The chemical problem here is a mixed surface. The target, a glutaredoxin domain-containing protein from Candidatus Methylacidithermus pantelleriae, offers a strand and a helix where greasy side chains sit among acidic ones. A binder has to cover the grease without leaving those charges unanswered. Every structure and every effect on binding below is a computational call, based on how a prediction model judged the interface; nothing was measured.

Target sequence: MLGFPMLESMARVVLYVRTGCPWCAEVEKILDRYGLSYDRVDILRNPQGGRRLAKMIGKAKTPALEWDDEVLAAFSEAELKSFLELRGIV

Starting binder, a 63-residue minibinder: QTITITETRVDGNYIFTYNSPSGATLYSEAAGADEAARRRRARRIRRRLIRFARRLGRVRIIR

Co-folded model of the target and the binder:
Amino acid sequence: MLGFPMLESMARVVLYVRTGCPWCAEVEKILDRYGLSYDRVDILRNPQGGRRLAKMIGKAKTPALEWDDEVLAAFSEAELKSFLELRGIV
Amino acid sequence: QTITITETRVDGNYIFTYNSPSGATLYSEAAGADEAARRRRARRIRRRLIRFARRLGRVRIIR
Repeated sequence: MLGFPMLESMARVVLYVRTGCPWCAEVEKILDRYGLSYDRVDILRNPQGGRRLAKMIGKAKTPALEWDDEVLAAFSEAELKSFLELRGIV
Repeated sequence: QTITITETRVDGNYIFTYNSPSGATLYSEAAGADEAARRRRARRIRRRLIRFARRLGRVRIIR
């Protein structure tokens, strides 16, 4: 059977950032080093992104990482690493 | 350090929130049209969230 299990198991990943945020820039470097593919949303340029974050987690804090139906925000590097490890990335 | 996981039910969906003492938040929602599917998804989210939180500290679940 030739299906597309990788496509069905591939996560939707969105990184919410804000222009001028040093931690956001560092997180982008970390994700790039892991080879993670993601959509980048700058909430200063896309206010709808900020509203979506506020709806989900009660605040428009960046960086925030949306992975399918889960959103991690206001995280440390250790929390980011643990989050990625549980998803098989690191 | 103690990490709190909150689980609530809103309009038939289960909402999970991890809140760390440092302010980090992880949000998850088990949603869908089929109640059985929502319950199956809620069980998966709960297990994954507990594993995530236990890597970072002691865990308390609030319902």

On the target, the strand E70 to A73 and the helical residues A78 to R87 form most of the site, with M56, I57 and K61 alongside. The binder lays its strand 3 against the target strand, where T25 and Y27 pair backbone to backbone with A73 and V71. Its helix 1 brings F52 onto L72, S82, F83 and L86, while R41, R48 and R55 face the acids D69, E70 and E85.

Each step below is tried on the current lead, which at first is the starting binder.

## Step 1: E29K/R48K/F52L

In the binder's strand 3, E29 lies close to target D69 with little real contact. On helix 1, R48 forms a salt bridge with E70 but sits near the like-charged R87, and F52 covers L72, S82, F83 and L86.

Binding of the target by this binder after E29K/R48K/F52L is predicted to deteriorate sharply, so the starting binder remains the current lead. The model no longer gives a trustworthy placement, so there are no new contacts to read. Leucine is smaller than phenylalanine and has no ring, which may cost cover over the greasy patch, but three mutations changed together.

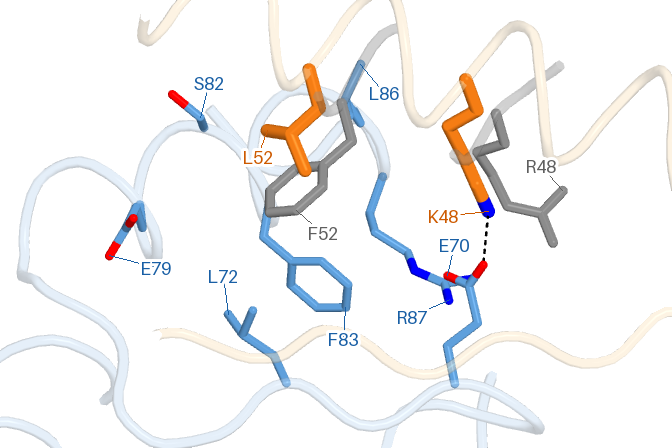
F52L and R48K in close-up, old side chains gray and new ones orange, with target residues E70, L72, E79, S82, F83, L86 and R87 in blue. These views use one predicted model apiece and draw its polar contacts as dashes; only those that persist from model to model count as bonds in the text.

## Step 2: I45K/F52N

Both positions are on helix 1. I45 only grazes target E70, and F52 is the same aromatic anchor as before.

If the binder takes on I45K/F52N, its engagement with the target will likely be severely impaired; the lead is unchanged. Again the predicted complex is too uncertain to interpret. A polar asparagine is probably a poor replacement for an aromatic ring facing L72, F83 and L86, though I45K could share the blame.

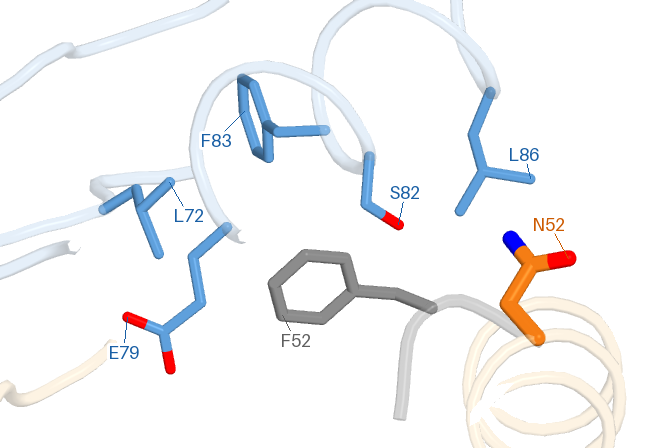
F52N laid onto the earlier design's pose, with target residues L72, E79, S82, F83 and L86.

## Step 3: T25Y/R41K/F52V

T25, in strand 3, packs against target I57 and pairs through its backbone with A73. R41, on helix 1, has a salt bridge with D69. F52 changes as well, this time to valine.

T25Y/R41K/F52V is predicted to be strongly unfavorable for binding, and the starting binder stays in the lead. No dependable arrangement comes out of the model. R41K keeps its positive charge, so lost charge is an unlikely explanation; the smaller side chain at 52 is a plausible one, but not an isolated one.

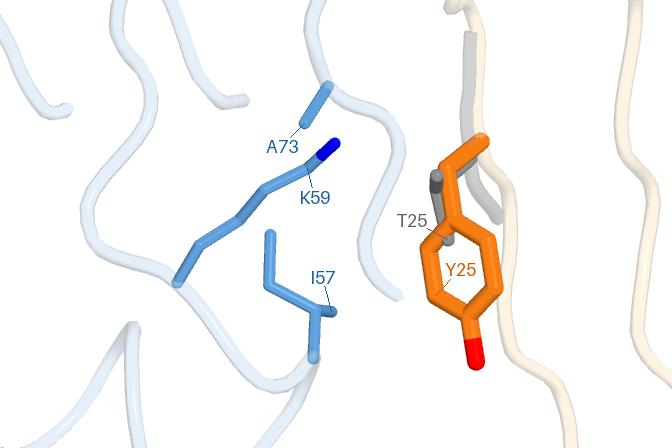
T25Y beside target residues I57, K59 and A73.

## Step 4: E29R/L56F

E29 is the strand 3 residue near target D69, and this mutation reverses its charge. L56, toward the end of helix 1, packs on E79.

Binding of the target by this binder after E29R/L56F is predicted to improve, and this design becomes the current lead. R29 now pairs backbone to backbone with D69, and F56 spreads over A78, E79 and S82. Elsewhere T25 gains a hydrogen bond to K61 and R48 packs on L86, while Y18 loses its hydrogen bond to E79, L26 its contact with V71 and F52 its contact with L72. The larger ring at 56 probably covers more of the target helix, but the two mutations can't be separated here.

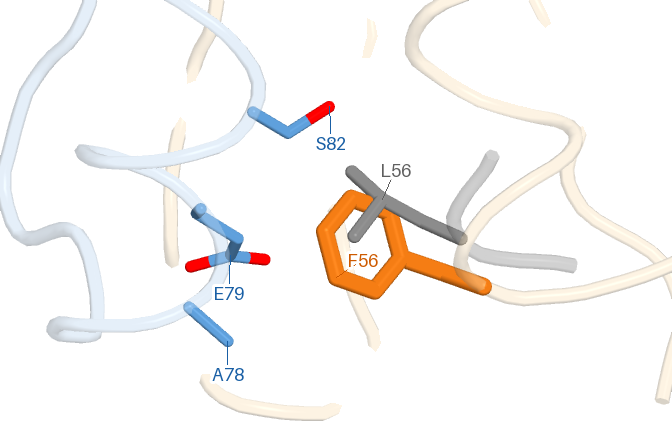
L56F with target residues A78, E79 and S82.

## Step 5: Y27K/S28L/R29Q

All three sit in strand 3. Y27 packs on target M56 and I57 and pairs through its backbone with V71. S28 packs on and hydrogen-bonds to E70, and R29 has its backbone pairing with D69.

If the binder takes on Y27K/S28L/R29Q, its engagement with the target will likely be badly impaired, so the step 4 design is kept. The model can't place the binder reliably. One likely contributor is S28L, since leucine's side chain can't hydrogen-bond to E70.

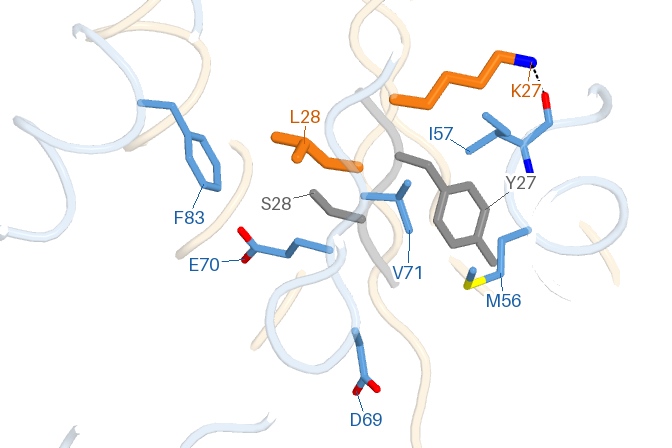
Y27K and S28L near target residues M56, I57, D69, E70, V71 and F83.

## Step 6: S20L/Y27I/F56R

S20, in strand 2, hydrogen-bonds to target E79. Y27 is the strand 3 tyrosine over M56 and I57, and F56 is the helix 1 ring on A78, E79 and S82.

S20L/Y27I/F56R is predicted to be highly unfavorable for binding; the lead doesn't move. No reliable pose survives to show what replaced the old contacts. Two aromatic rings and a polar partner for E79 go at once, which probably strips too much from the interface, and no single mutation can be singled out.

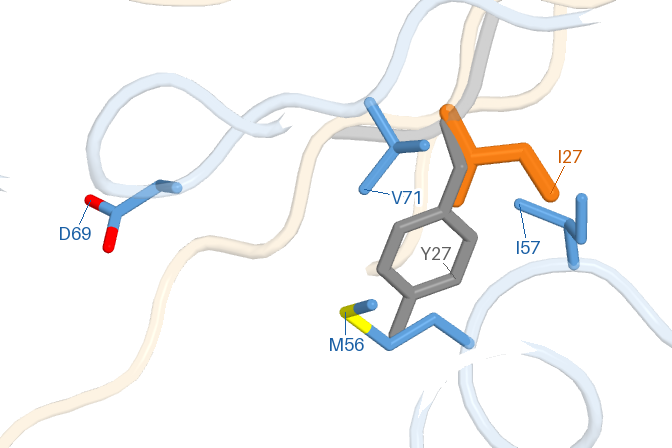
Y27I with target residues M56, I57, D69 and V71.

## Step 7: R29T/F56A

R29 pairs through its backbone with target D69 in strand 3, and F56 packs on A78, E79 and S82 from helix 1.

Binding of the target by this binder after R29T/F56A is predicted to deteriorate greatly, and the step 4 design still leads. The modelled complex is again too unsure to give contacts. Alanine leaves almost nothing of the ring at 56, a likely loss of cover, although R29T came with it.

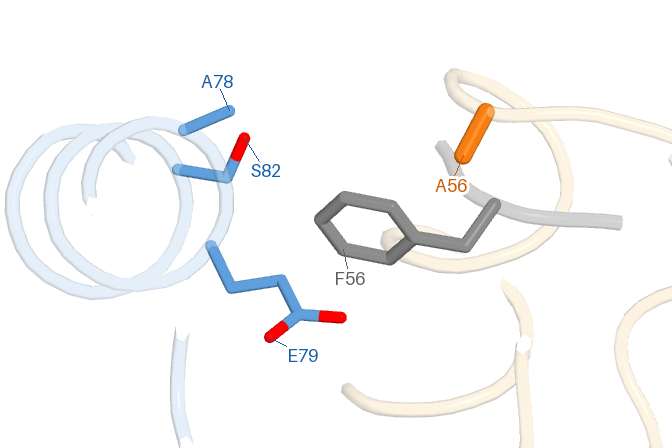
F56A facing target residues A78, E79 and S82.

## Step 8: R48H/F56L

On helix 1, R48 bridges to target E70 and packs on L86, with R87 as a like-charged neighbor. F56 is again the ring on A78, E79 and S82.

If the binder takes on R48H/F56L, its engagement with the target will likely be heavily impaired, and the lead stays put. This time there are contacts to compare: H48 makes only slight contact with E70 and L86, and L56 keeps E79 alone. Histidine is largely uncharged near neutral pH, so it is probably a weaker partner for E70, while leucine covers less than the ring did.

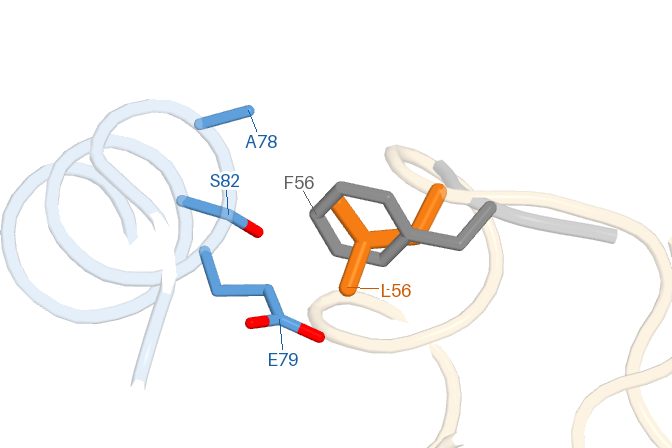
F56L with target residues A78, E79 and S82.

## Step 9: T25K/L26S

These are neighbors in strand 3. T25 packs on target I57, hydrogen-bonds to K61 and pairs through its backbone with A73. L26 packs on L72 and F83.

T25K/L26S is predicted to be unfavorable for binding, so the step 4 design is retained. K25 keeps only the backbone pairing, and S26 swaps its greasy contacts for a hydrogen bond to the backbone of V71. I45 now packs on E70 and F52 on L72, but S20 loses E79, G23 loses its backbone hydrogen bond to K61, and Y27 loses I57. Small, polar serine is likely a poor match for L72 and F83.

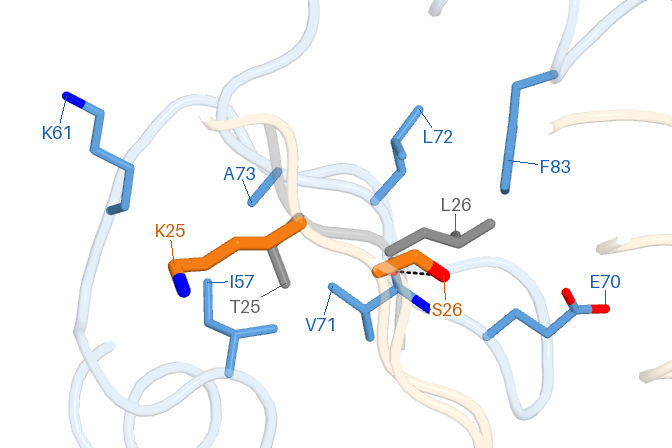
T25K and L26S near target residues I57, K61, E70, V71, L72, A73 and F83.

## Step 10: Y18V/R55N

Y18, in strand 2, touches target E79 only lightly. R55, on helix 1, forms a salt bridge with E85.

Binding of the target by this binder after Y18V/R55N is predicted to deteriorate severely, with no change of lead. V18 has no lasting contact, and N55 hydrogen-bonds to S82 instead of bridging to E85. G23 and T25 also lose their hydrogen bonds to K61, and T25 its packing on I57. Asparagine carries no charge, so E85 goes unanswered, which probably hurts.

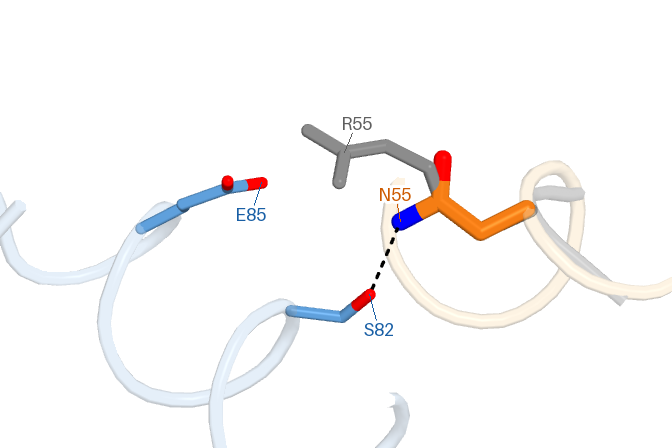
R55N with target residues S82 and E85.

## Step 11: A24V/L49I

A24, in strand 3, brushes target K61, A73, A74, F75 and E79. L49, on helix 1, just reaches E70.

If the binder takes on A24V/L49I, its engagement with the target will likely be impaired, and the step 4 design holds. V24 grazes only A73 and A74, and I49 touches nothing steadily. F52 regains L72, but S20 loses E79, G23 loses K61 and T25 loses I57. Valine is bulkier than alanine and may fit less easily here, though L49I is not ruled out.

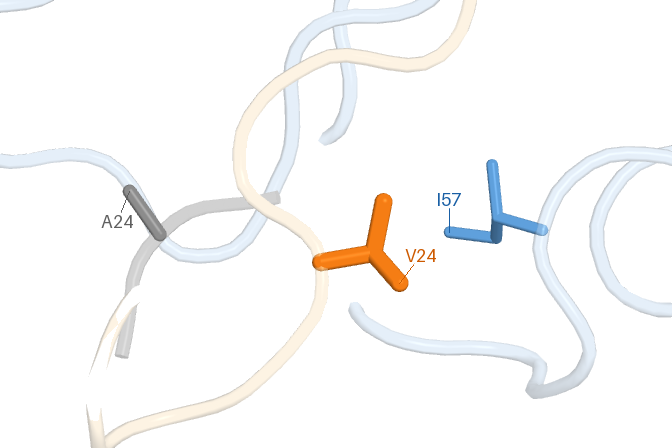
A24V, with the old binder laid onto the new pose, and target residue I57.

## Step 12: F16L/N19E/D34S

F16 and N19 are in strand 2 and D34 is in a loop. None has a steady contact with the target.

F16L/N19E/D34S is predicted to be favorable for binding, and this design becomes the current lead. The new residues don't touch the target either. Y18 now packs on and hydrogen-bonds to E79, and the Y27 side chain hydrogen-bonds to the backbone of M56; in exchange S20 loses E79, T25 loses I57 and R48 loses L86. That is a trade, and it doesn't clearly explain the gain.

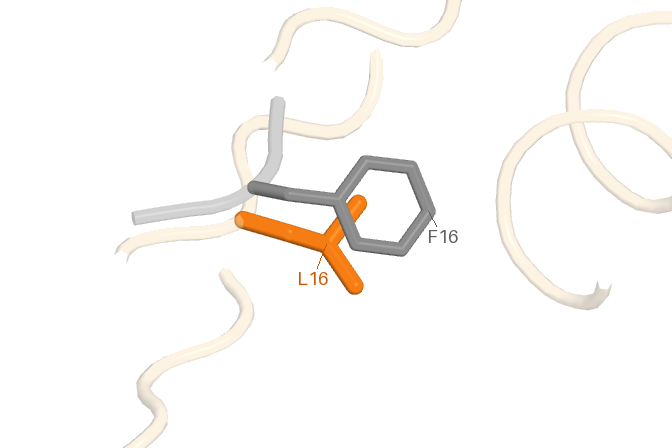
F16L, with no target residue close enough to be drawn.

## Step 13: T25S/F56V

T25 still pairs through its backbone with target A73 in strand 3, and F56 covers A78, E79 and S82 from helix 1.

Binding of the target by this binder after T25S/F56V is predicted to deteriorate markedly, leaving the step 12 design in front. S25 keeps the pairing and adds a hydrogen bond to K61, whereas V56 holds only E79. F52 gains L72, and R55 loses its hydrogen bond to S82. The smaller side chain at 56 is the likelier culprit, given what S25 retains.

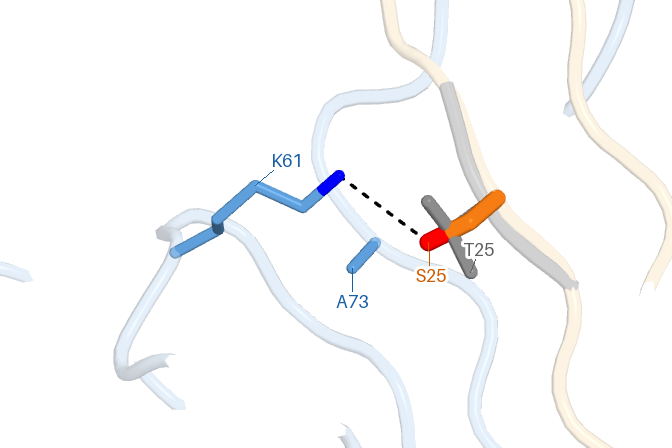
T25S with target residues K61 and A73.

## Step 14: L26A/Y27F

In strand 3, L26 packs on target L72 and F83. Y27 packs on M56 and I57, hydrogen-bonds to the backbone of M56 and pairs with V71.

If the binder takes on L26A/Y27F, its engagement with the target will likely be greatly impaired; the lead is unchanged. A26 keeps L72 but loses F83. F27 keeps I57 and the V71 pairing but loses M56 altogether, and Y18 no longer packs on E79, though F52 gains L72. Phenylalanine has no hydroxyl, so it can't replace tyrosine's hydrogen bond, and that probably adds to the lost cover at 26.

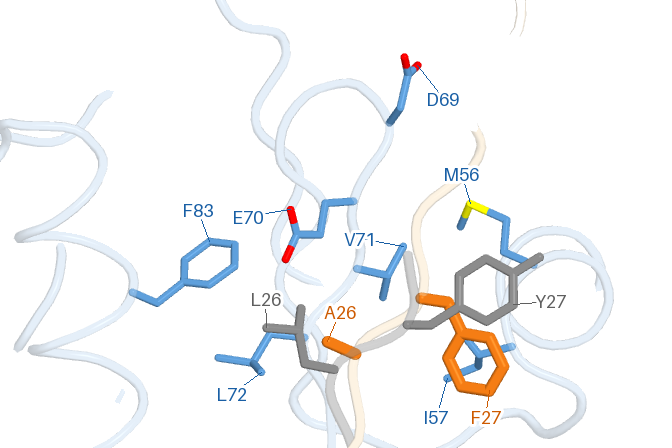
Y27F and L26A near target residues M56, I57, D69, E70, V71, L72 and F83.

## Step 15: G23I/R48K

G23, in strand 3, hydrogen-bonds to target K61 through its backbone. R48, on helix 1, bridges to E70 with R87 close by.

G23I/R48K is predicted to be very unfavorable for binding, and the step 12 design stays on top. The model finds no placement it can stand behind. R48K preserves the charge, so the bulk that isoleucine adds at a glycine is a reasonable suspect, but only that.

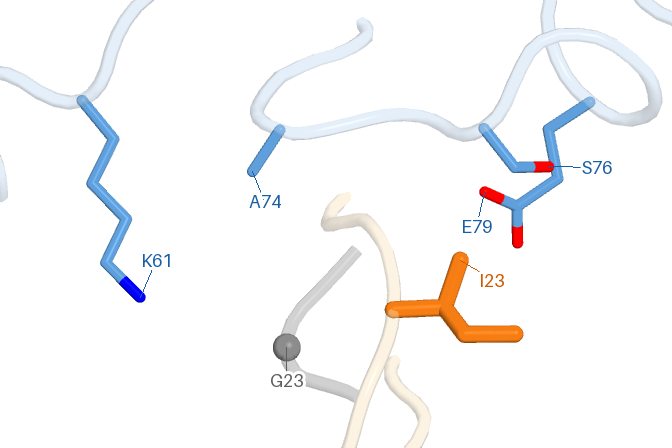
G23I with target residues K61, A74, S76 and E79.

## Step 16: L26I/Y27R/R55H

L26 and Y27 are the strand 3 pair from step 14, with the same contacts. R55, on helix 1, bridges to target E85 and also packs on and hydrogen-bonds to S82.

Binding of the target by this binder after L26I/Y27R/R55H is predicted to deteriorate, and the lead is kept. I26 holds L72 and F83 and adds E70. R27 keeps its hydrogen bond to the M56 backbone, I57 and the V71 pairing, but no longer packs on M56. H55 only skims S82. R51 gains L86, while Y18 loses E79 and G23 loses K61. The missing bridge to E85 is a likely cost, as histidine is mostly neutral.

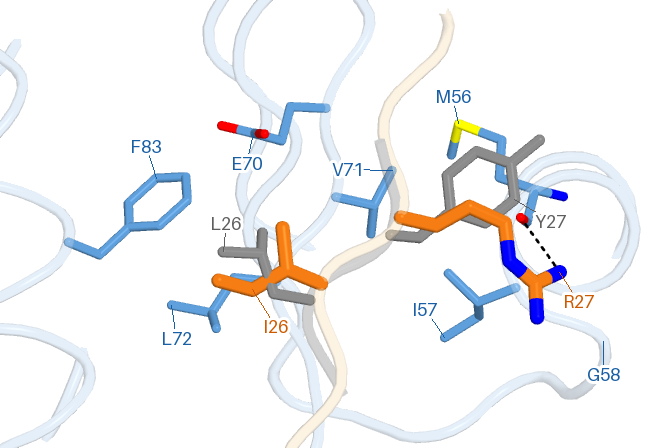
Y27R and L26I near target residues M56, I57, G58, E70, V71, L72 and F83.

## Step 17: Y27K/R51K/R55K

Y27 has its full set of contacts with target M56, I57 and V71. On helix 1, R51 lightly touches L86, and R55 engages S82 and E85.

If the binder takes on Y27K/R51K/R55K, its engagement with the target will likely be preserved, at about the same level, so the step 12 design is not replaced. K27 keeps I57 and the V71 pairing but loses M56. K51 packs on L86, and K55 retains both the hydrogen bond to S82 and the bridge to E85. Y18 stops packing on E79 and G23 loses K61. Lysine keeps the positive charge at 55, which probably helps offset those losses.

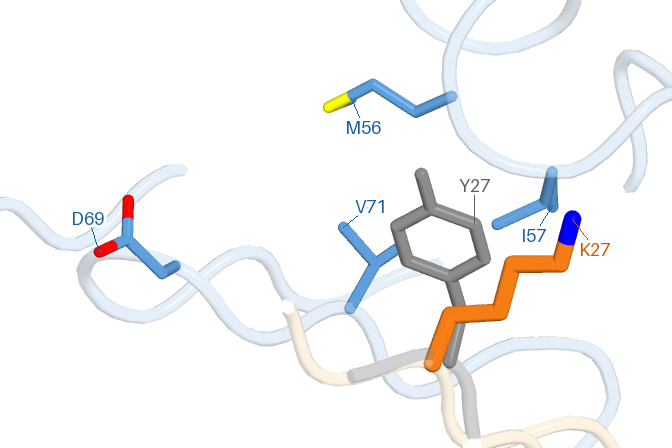
Y27K with target residues M56, I57, D69 and V71.

## Where it ends up

The overall best is the step 12 design, which carries E29R/L56F and F16L/N19E/D34S. It is predicted to bind far better than the starting binder, with a confidently modelled interface.

Final binder: QTITITETRVDGNYILTYESPSGATLYSRAAGASEAARRRRARRIRRRLIRFARRFGRVRIIR

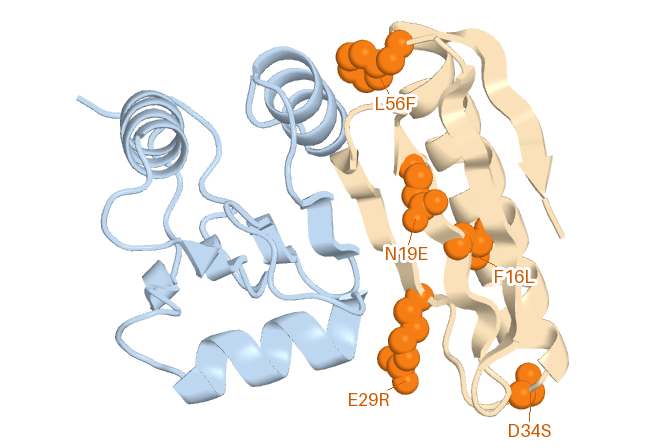
The whole final complex, target pale blue and binder pale orange, with side chains that differ from the start as orange spheres.

## What this target wants from a binder

The predictions favor large aromatic rings at 52 and 56 on the binder's helix, over the target's S82, F83 and L86 and over A78, E79 and S82. Every smaller or polar replacement tried at either position came in a losing set, though always with company. At 55, keep a positive charge for E85: lysine held up, while asparagine and histidine sat in losing sets. Arginine at 48 suits E70, but the evidence against lysine and histidine there is shared with other mutations.

In strand 3, keep leucine at 26 for L72 and F83, and favor tyrosine at 27 for M56 and I57. Lysine at 27 was tolerated in one set and not in another, so that preference is softer. Leave S28 facing E70, and be wary of bulk at 23 and 24. Finally, don't ignore positions away from the interface: the changes at 16, 19 and 34 helped as a group, for reasons the contacts don't reveal.